Scientist: The target is a TRASH domain-containing protein from unclassified Desulfobacteraceae, possibly one domain of it: MIFLKLLFFGTAFFFGYRIVKPWLSKHISIHISNGNKEEIEDVMVKDPCCETYFPKRDGVYAHIRGQDFYFCSKECRDKYLETLK

The starting antibody Fv is: VH: EVQLVESGGALVQPGRSLRLSCAASGFTFSDNAMHWVRQAPGKGLEWVSGIKRSGRPIGYADSVKGRFTISRDNAKNSLYLQVNSLRAEDTALYYCVKDGPVPAGDYTIEGSMDYWGQGTLVTVSS VL: DIVMTQFPLSLPVTPGEPASISCRSSQSLSYSSALTYLDWYLQKPGQSPQLLIYLVSNRASGVPDRFSGSGSGTDFTLKISRVEAEDVGVYYCMQHFSEETFGQGTRLEIK

In silico complex, binder last:
Amino acid sequence: MIFLKLLFFGTAFFFGYRIVKPWLSKHISIHISNGNKEEIEDVMVKDPCCETYFPKRDGVYAHIRGQDFYFCSKECRDKYLETLK
Amino acid sequence: EVQLVESGGALVQPGRSLRLSCAASGFTFSDNAMHWVRQAPGKGLEWVSGIKRSGRPIGYADSVKGRFTISRDNAKNSLYLQVNSLRAEDTALYYCVKDGPVPAGDYTIEGSMDYWGQGTLVTVSS
Amino acid sequence: DIVMTQFPLSLPVTPGEPASISCRSSQSLSYSSALTYLDWYLQKPGQSPQLLIYLVSNRASGVPDRFSGSGSGTDFTLKISRVEAEDVGVYYCMQHFSEETFGQGTRLEIK
Repeated sequence: MIFLKLLFFGTAFFFGYRIVKPWLSKHISIHISNGNKEEIEDVMVKDPCCETYFPKRDGVYAHIRGQDFYFCSKECRDKYLETLK
Repeated sequence: EVQLVESGGALVQPGRSLRLSCAASGFTFSDNAMHWVRQAPGKGLEWVSGIKRSGRPIGYADSVKGRFTISRDNAKNSLYLQVNSLRAEDTALYYCVKDGPVPAGDYTIEGSMDYWGQGTLVTVSS
Repeated sequence: DIVMTQFPLSLPVTPGEPASISCRSSQSLSYSSALTYLDWYLQKPGQSPQLLIYLVSNRASGVPDRFSGSGSGTDFTLKISRVEAEDVGVYYCMQHFSEETFGQGTRLEIK
């Protein structure tokens, strides 16, 4: 399915970006210090309920059954929690 | 141990400005929303403002909009409230407040004010 | 803003007796019924407020089980099954469904 492929590539890109970023920022003007906290803290995540992408730092937090989640709003968090019943 | 230490309160004349500070320790400050809550002498609690971990304000109470500015410096584990154009009705003890997270069943979520500082007193008197 | 109204504003009690404090919101505090955004805070004399009950009925860490919270919709209740001298203070309900607002407070006193 296309969604599984998108998730796989998204995950690989995320980890590759995190590993390579510090080295590149010294040599290419992609600044780990410019992205020090900003690029690391500007990680985009997907709301599990509405599937909207948003900055992780602006998310509404929940820890659910051993896993961390971030939601674009309290309403989406509530809708997601309701589906787990 | 979570600690929140406020400072910057003083006795000032109406129309003056102050900058309130809060030093945070005992938790990862950059992972938490924060609030200011005030209490006039002998009165109840009034939420003043809150701020997301990103530094984007959650909002301001109508009584302080346009006069107060909340901010944070995550590198210094510090929360700030710039209080301008002070009025007699702004006289209060100002609390620095941490926002969650708290456990609820098999969830852990944010939204509740789980730790409060001792407050810093602002007195506005002509 | 969501208005929070507490009853009574003053509550004299005899030690060992139950106490009940009511809080009413001007609108519902739930989006989908999974969570209801109503907390209770206690301010003991000379102290900062402390979280007592969160999300209607959850006791904060270290809060004795004689404290319980209940309610739904717009009507909420904090109960103390047997009041002790250390329970004296002002009790506030607070909503965080939208921008936070507190009730006026209920002063619990030993008579």

Where do they meet?

Colleague: Antibody residues are labelled HC or LC and numbered sequentially along each chain; unlabelled residues are the target's. CDR-H2 meets Arg57 and Asp58, CDR-H3 follows the strand from Val60 to Ile64, and CDR-L1 covers the helix from Lys74 to Glu82. All structures and binding changes here are computed, and none is confirmed by measurement.

Scientist: Would HC Thr108Asn with HC Ile109Phe be a step backward?

Colleague: Yes, predicted binding worsens sharply. In the parent sequence, HC Thr108 forms a backbone hydrogen bond with His63, and HC Ile109 rests against Ala62 and Arg77. The candidate has no reliable pose, so crowding by phenylalanine is only a guess.

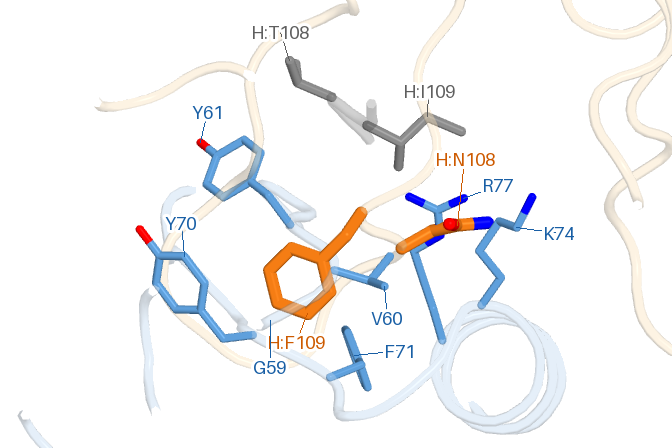
HC Thr108Asn and Ile109Phe overlaid on the parent pose near Tyr61 and Arg77, with old side chains gray, new ones orange and target residues blue. Only one of the repeated predictions is pictured each time, with dashes for its possible hydrogen bonds; some don't hold up in repeat predictions, and the text doesn't count them.

Scientist: What happens with HC Tyr107Gln and LC Leu35Glu?

Colleague: Binding probably deteriorates. HC Tyr107 lies against Ile64 and Leu81, and LC Leu35 against Asp78 and Leu81. The new pose is uncertain, but polar replacements may suit this greasy patch poorly.

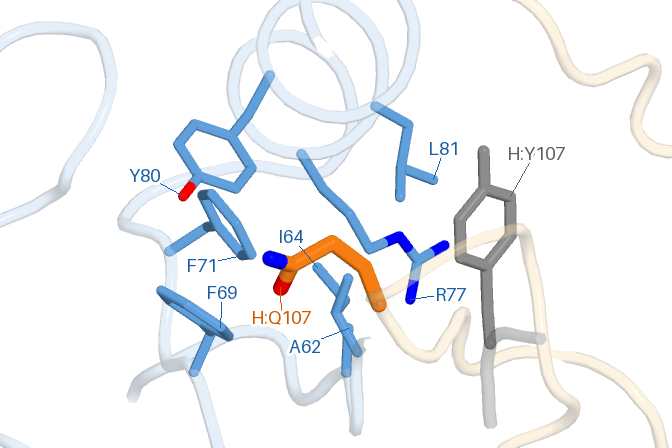
HC Tyr107Gln overlaid on the parent pose near Ile64 and Leu81.

Scientist: Does the antibody attach better after HC Pro101Val?

Colleague: Yes, it is predicted to attach better, and this becomes the parent sequence. Valine keeps proline's contact with Tyr61. LC Ser32 and LC Ser33 gain contacts with Glu82, while HC Asp106 loses its backbone bond to Arg65. Removing proline's constraint may let the loop settle differently.

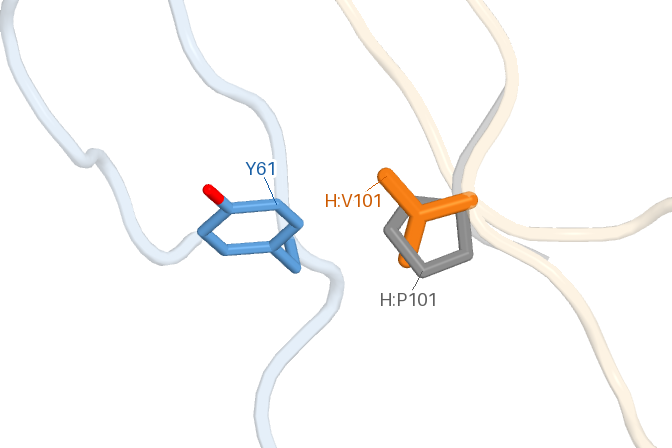
HC Pro101Val beside Tyr61.

Scientist: Does HC Ile58Lys give the target a stronger partner?

Colleague: No, an equivalent one by prediction. Neither side chain at this CDR-H2 position touches the target consistently, so the parent stays.

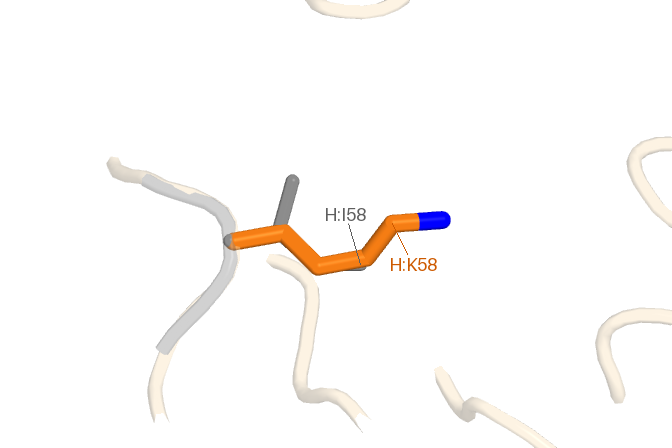
HC Ile58Lys, with no target residue close enough to draw.

Scientist: Is HC Thr108Val with LC Tyr37Val a gain-of-binding candidate?

Colleague: No, the computed loss is large. HC Val108 keeps the backbone bond and adds packing on His63. But LC Tyr37 packs against Lys74 and Asp78 and hydrogen-bonds to Arg77 and Asp78, whereas valine only grazes Arg77. The pose shifts and LC Ser32 leaves Asp78, suggesting a loosened grip on the helix.

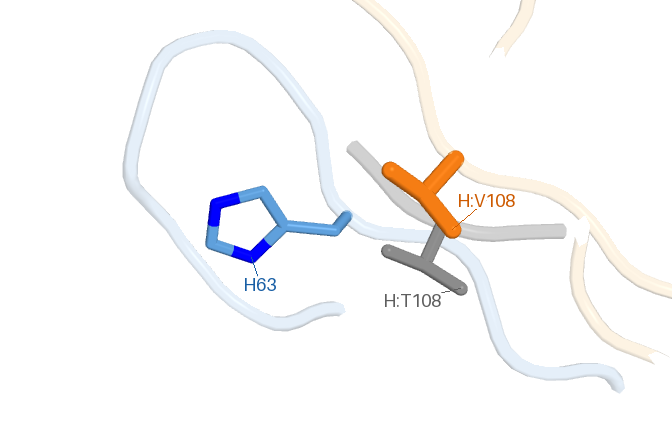
HC Thr108Val beside His63.

Scientist: Would HC Arg53Lys with LC Tyr31Asp be a setback?

Colleague: Yes, a severe predicted one. HC Arg53 hydrogen-bonds with Arg57 and the Gly59 backbone, which lysine hardly touches. LC Tyr31 lies along Lys74, Glu75 and Asp78; aspartate gives that up and puts negative charge near Glu75. Either mutation could be responsible.

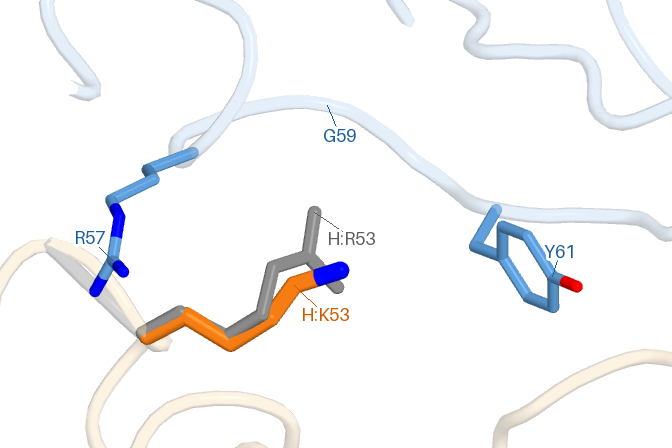
HC Arg53Lys near Arg57, Gly59 and Tyr61, with the parent overlaid on the new pose.

Scientist: What do HC Ala33Phe and LC Ala34Val do to binding?

Colleague: It probably improves, and both carry forward. HC Ala33 has no steady contact, while phenylalanine brushes Arg57, Asp58 and Gly59. LC Val34 extends alanine's contact with Leu81 to Glu82 and Lys85, though neighboring CDR-L1 residues lose some contacts. Filling space at the edges may help, but the mutations' shares are unknown.

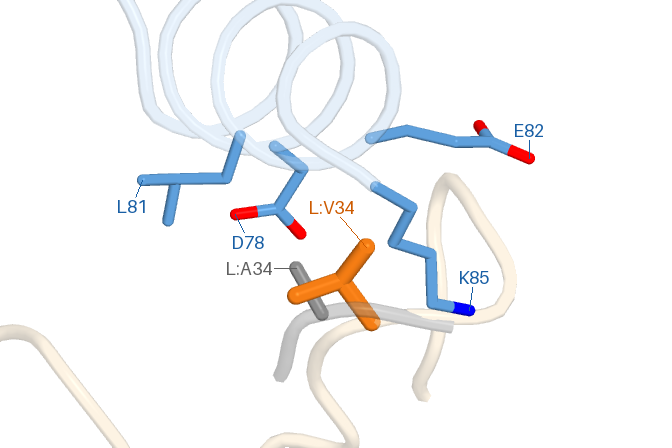
LC Ala34Val beside Leu81, Glu82 and Lys85.

Scientist: Does it attach better with HC Asp106Thr and HC Ile109Leu?

Colleague: No, less well in the prediction. Position 106 is marginal with either residue, but leucine loses isoleucine's packing on Arg77. The pose shifts and HC Val101 leaves Tyr61. Isoleucine's branching may fit here better.

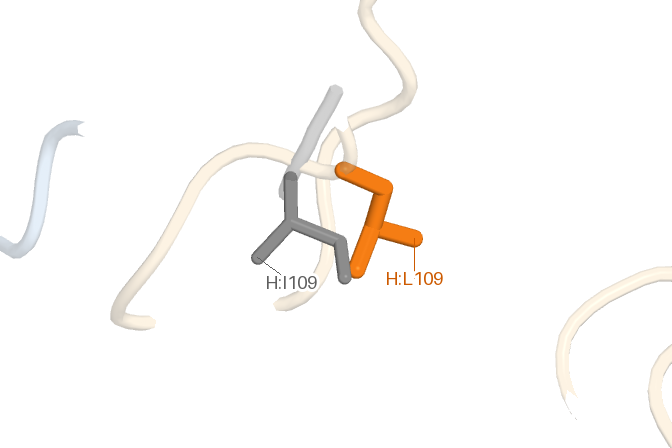
HC Ile109Leu, with the parent overlaid on the new pose and no target residue close enough to draw.

Scientist: Do HC Thr108Tyr and HC Glu110Ser make a stronger partner?

Colleague: Yes, a stronger one is predicted, giving a new parent sequence. HC Tyr108 keeps the backbone bond to His63 and also packs against it. HC Ser110 gives up glutamate's packing on Tyr61 but adds hydrogen bonds to the Tyr61 backbone and Arg77. A small polar residue plausibly lets the loop hug the strand, though the two mutations arrive together.

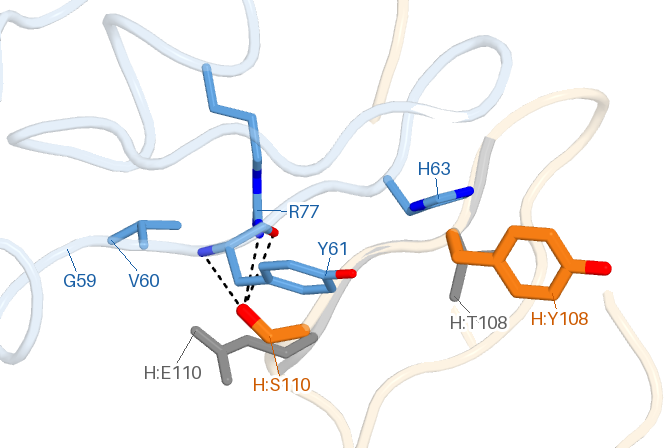
HC Glu110Ser and Thr108Tyr near Tyr61, His63 and Arg77.

Scientist: Does HC Tyr107Phe with LC Ser33Arg gain binding?

Colleague: No, the modelled effect is neutral, so the parent stays. Phenylalanine keeps Ile64 and Leu81 and reaches Lys85. Arginine loses serine's hydrogen bonds to Glu82 and Lys85 and only skims Glu82. The effects may be small or may cancel.

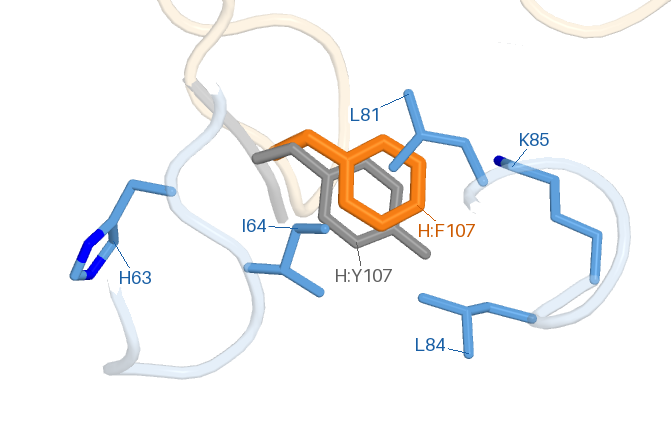
HC Tyr107Phe near Ile64, Leu81 and Lys85.

Scientist: Would LC Tyr31Ser with LC Tyr37Asp be a step backward?

Colleague: No, the prediction is more like standing still, and neither is kept. LC Ser31 replaces the ring's packing with a backbone hydrogen bond to Asp78. LC Asp37 forms a salt bridge with Arg77, perhaps offsetting the lost tyrosine contacts and its closeness to the like-charged Asp78.

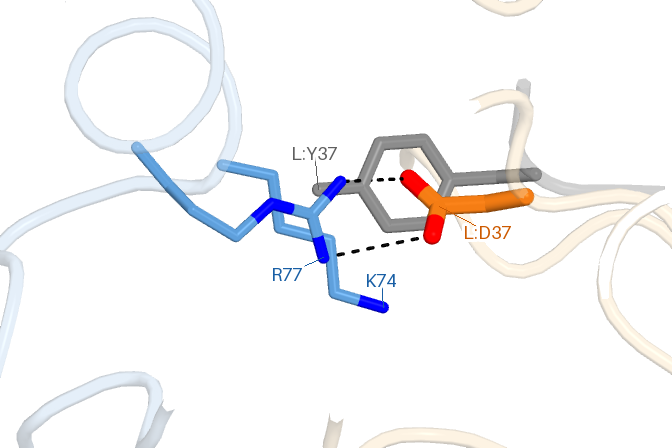
LC Tyr37Asp near Lys74 and Arg77, with the parent overlaid on the new pose.

Scientist: What happens with HC Ser54Thr and LC Leu35Phe?

Colleague: Binding probably declines. Threonine still hydrogen-bonds to Asp58 but loses serine's backbone bond with Arg57, and HC Arg53 lets go of Lys56 and Tyr70. LC Phe35 keeps Leu81 but loses Asp78. Either site may dislike extra bulk.

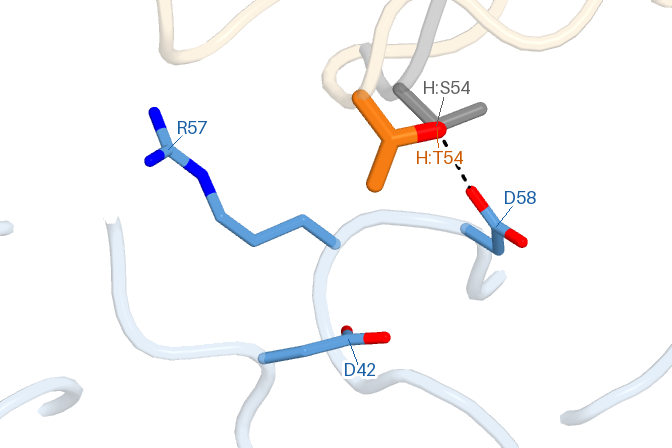
HC Ser54Thr near Asp42, Arg57 and Asp58.

Scientist: Is attachment better after HC Ser54Ile and HC Tyr107Lys?

Colleague: No, it is expected to be far poorer. Isoleucine lacks serine's hydroxyl for bonding to Asp58, and lysine brings charge to the Ile64 and Leu81 patch. With no dependable pose, these remain inferences.

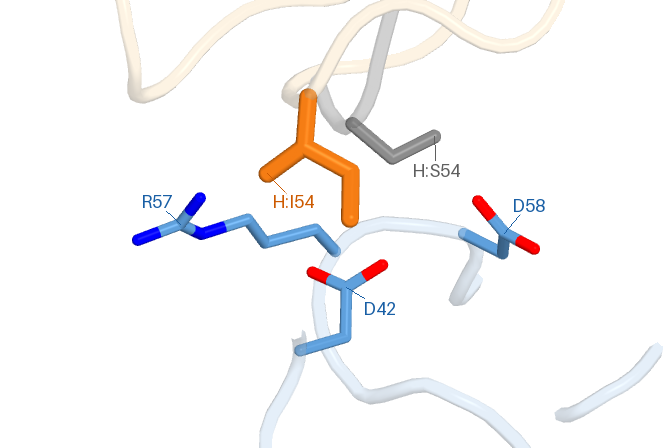
HC Ser54Ile overlaid on the parent pose near Asp42, Arg57 and Asp58.

Scientist: Do HC Tyr108Thr and LC Tyr31Ser give a stronger partner?

Colleague: No, a weaker one by prediction. Threonine keeps the backbone bond to His63 but loses the packing, and serine trades its predecessor's helix packing for a hydrogen bond to Asp78. LC Tyr31Ser is tolerated alongside LC Tyr37Asp, which hints that losing HC Tyr108 matters, without proving it.

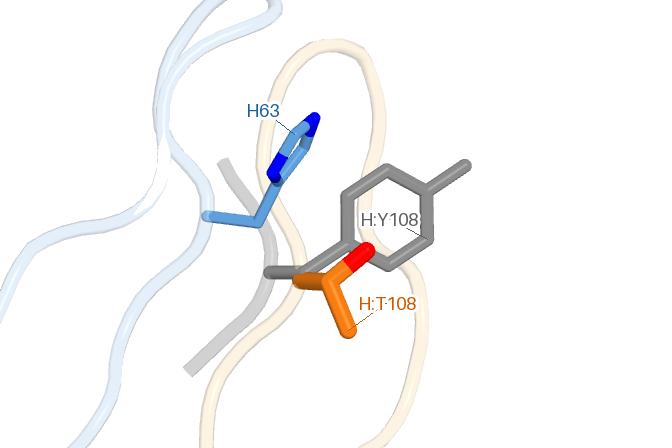
HC Tyr108Thr beside His63.

Scientist: Is LC Tyr37Asp alone a gain-of-binding mutation?

Colleague: No, predicted binding is neutral, and the parent stays. The Arg77 salt bridge again replaces tyrosine's contacts, while Asp78 sits close by and HC Ile109 and HC Ser110 lose Arg77. It looks like an even trade.

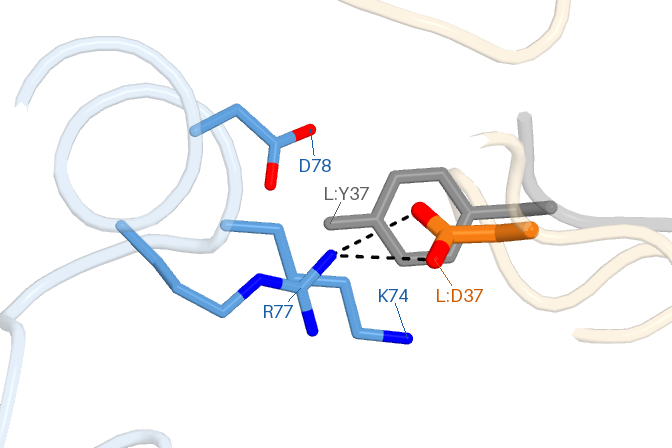
LC Tyr37Asp near Lys74, Arg77 and Asp78.

Scientist: Which design comes out best overall?

Colleague: The one carrying HC Ala33Phe, HC Pro101Val, HC Thr108Tyr, HC Glu110Ser and LC Ala34Val. It has a confidently modelled interface and is predicted to bind far better than the start: VH: EVQLVESGGALVQPGRSLRLSCAASGFTFSDNFMHWVRQAPGKGLEWVSGIKRSGRPIGYADSVKGRFTISRDNAKNSLYLQVNSLRAEDTALYYCVKDGVVPAGDYYISGSMDYWGQGTLVTVSS VL: DIVMTQFPLSLPVTPGEPASISCRSSQSLSYSSVLTYLDWYLQKPGQSPQLLIYLVSNRASGVPDRFSGSGSGTDFTLKISRVEAEDVGVYYCMQHFSEETFGQGTRLEIK

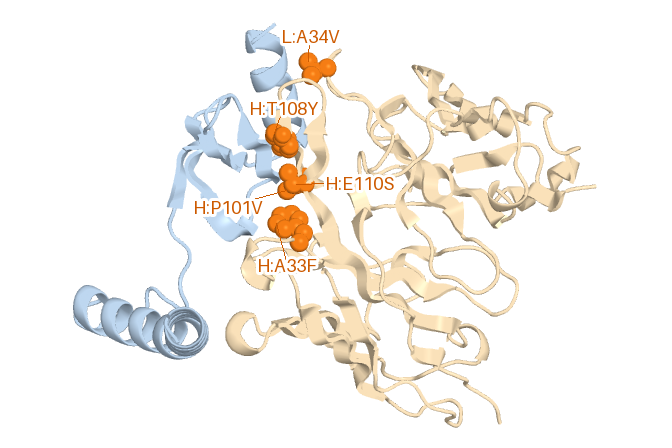
The final complex, with the target pale blue, the antibody pale orange and side chains that differ from the start as orange spheres.

Scientist: What does this target want from a binder?

Colleague: Along the strand, the predictions favor backbone pairing with Tyr61 and His63, with valine at HC 101, tyrosine at HC 108, isoleucine at HC 109 and a small hydrogen-bonding serine at HC 110. Around Arg57 and Asp58, they favor HC Arg53, HC Ser54 and the salt-bridging HC Arg56, with HC Phe33 alongside. The Ile64 and Leu81 patch suits an aromatic ring at HC 107, with LC Val34 and LC Leu35 covering the helix. LC 37 appears to need a polar group that reaches Arg77, either tyrosine or aspartate.

Judging mostly from paired mutations, avoid polar or charged replacements over Leu81, negative charge beside Glu75, extra bulk at HC 54, reshaping HC 109 and a short nonpolar residue at LC 37.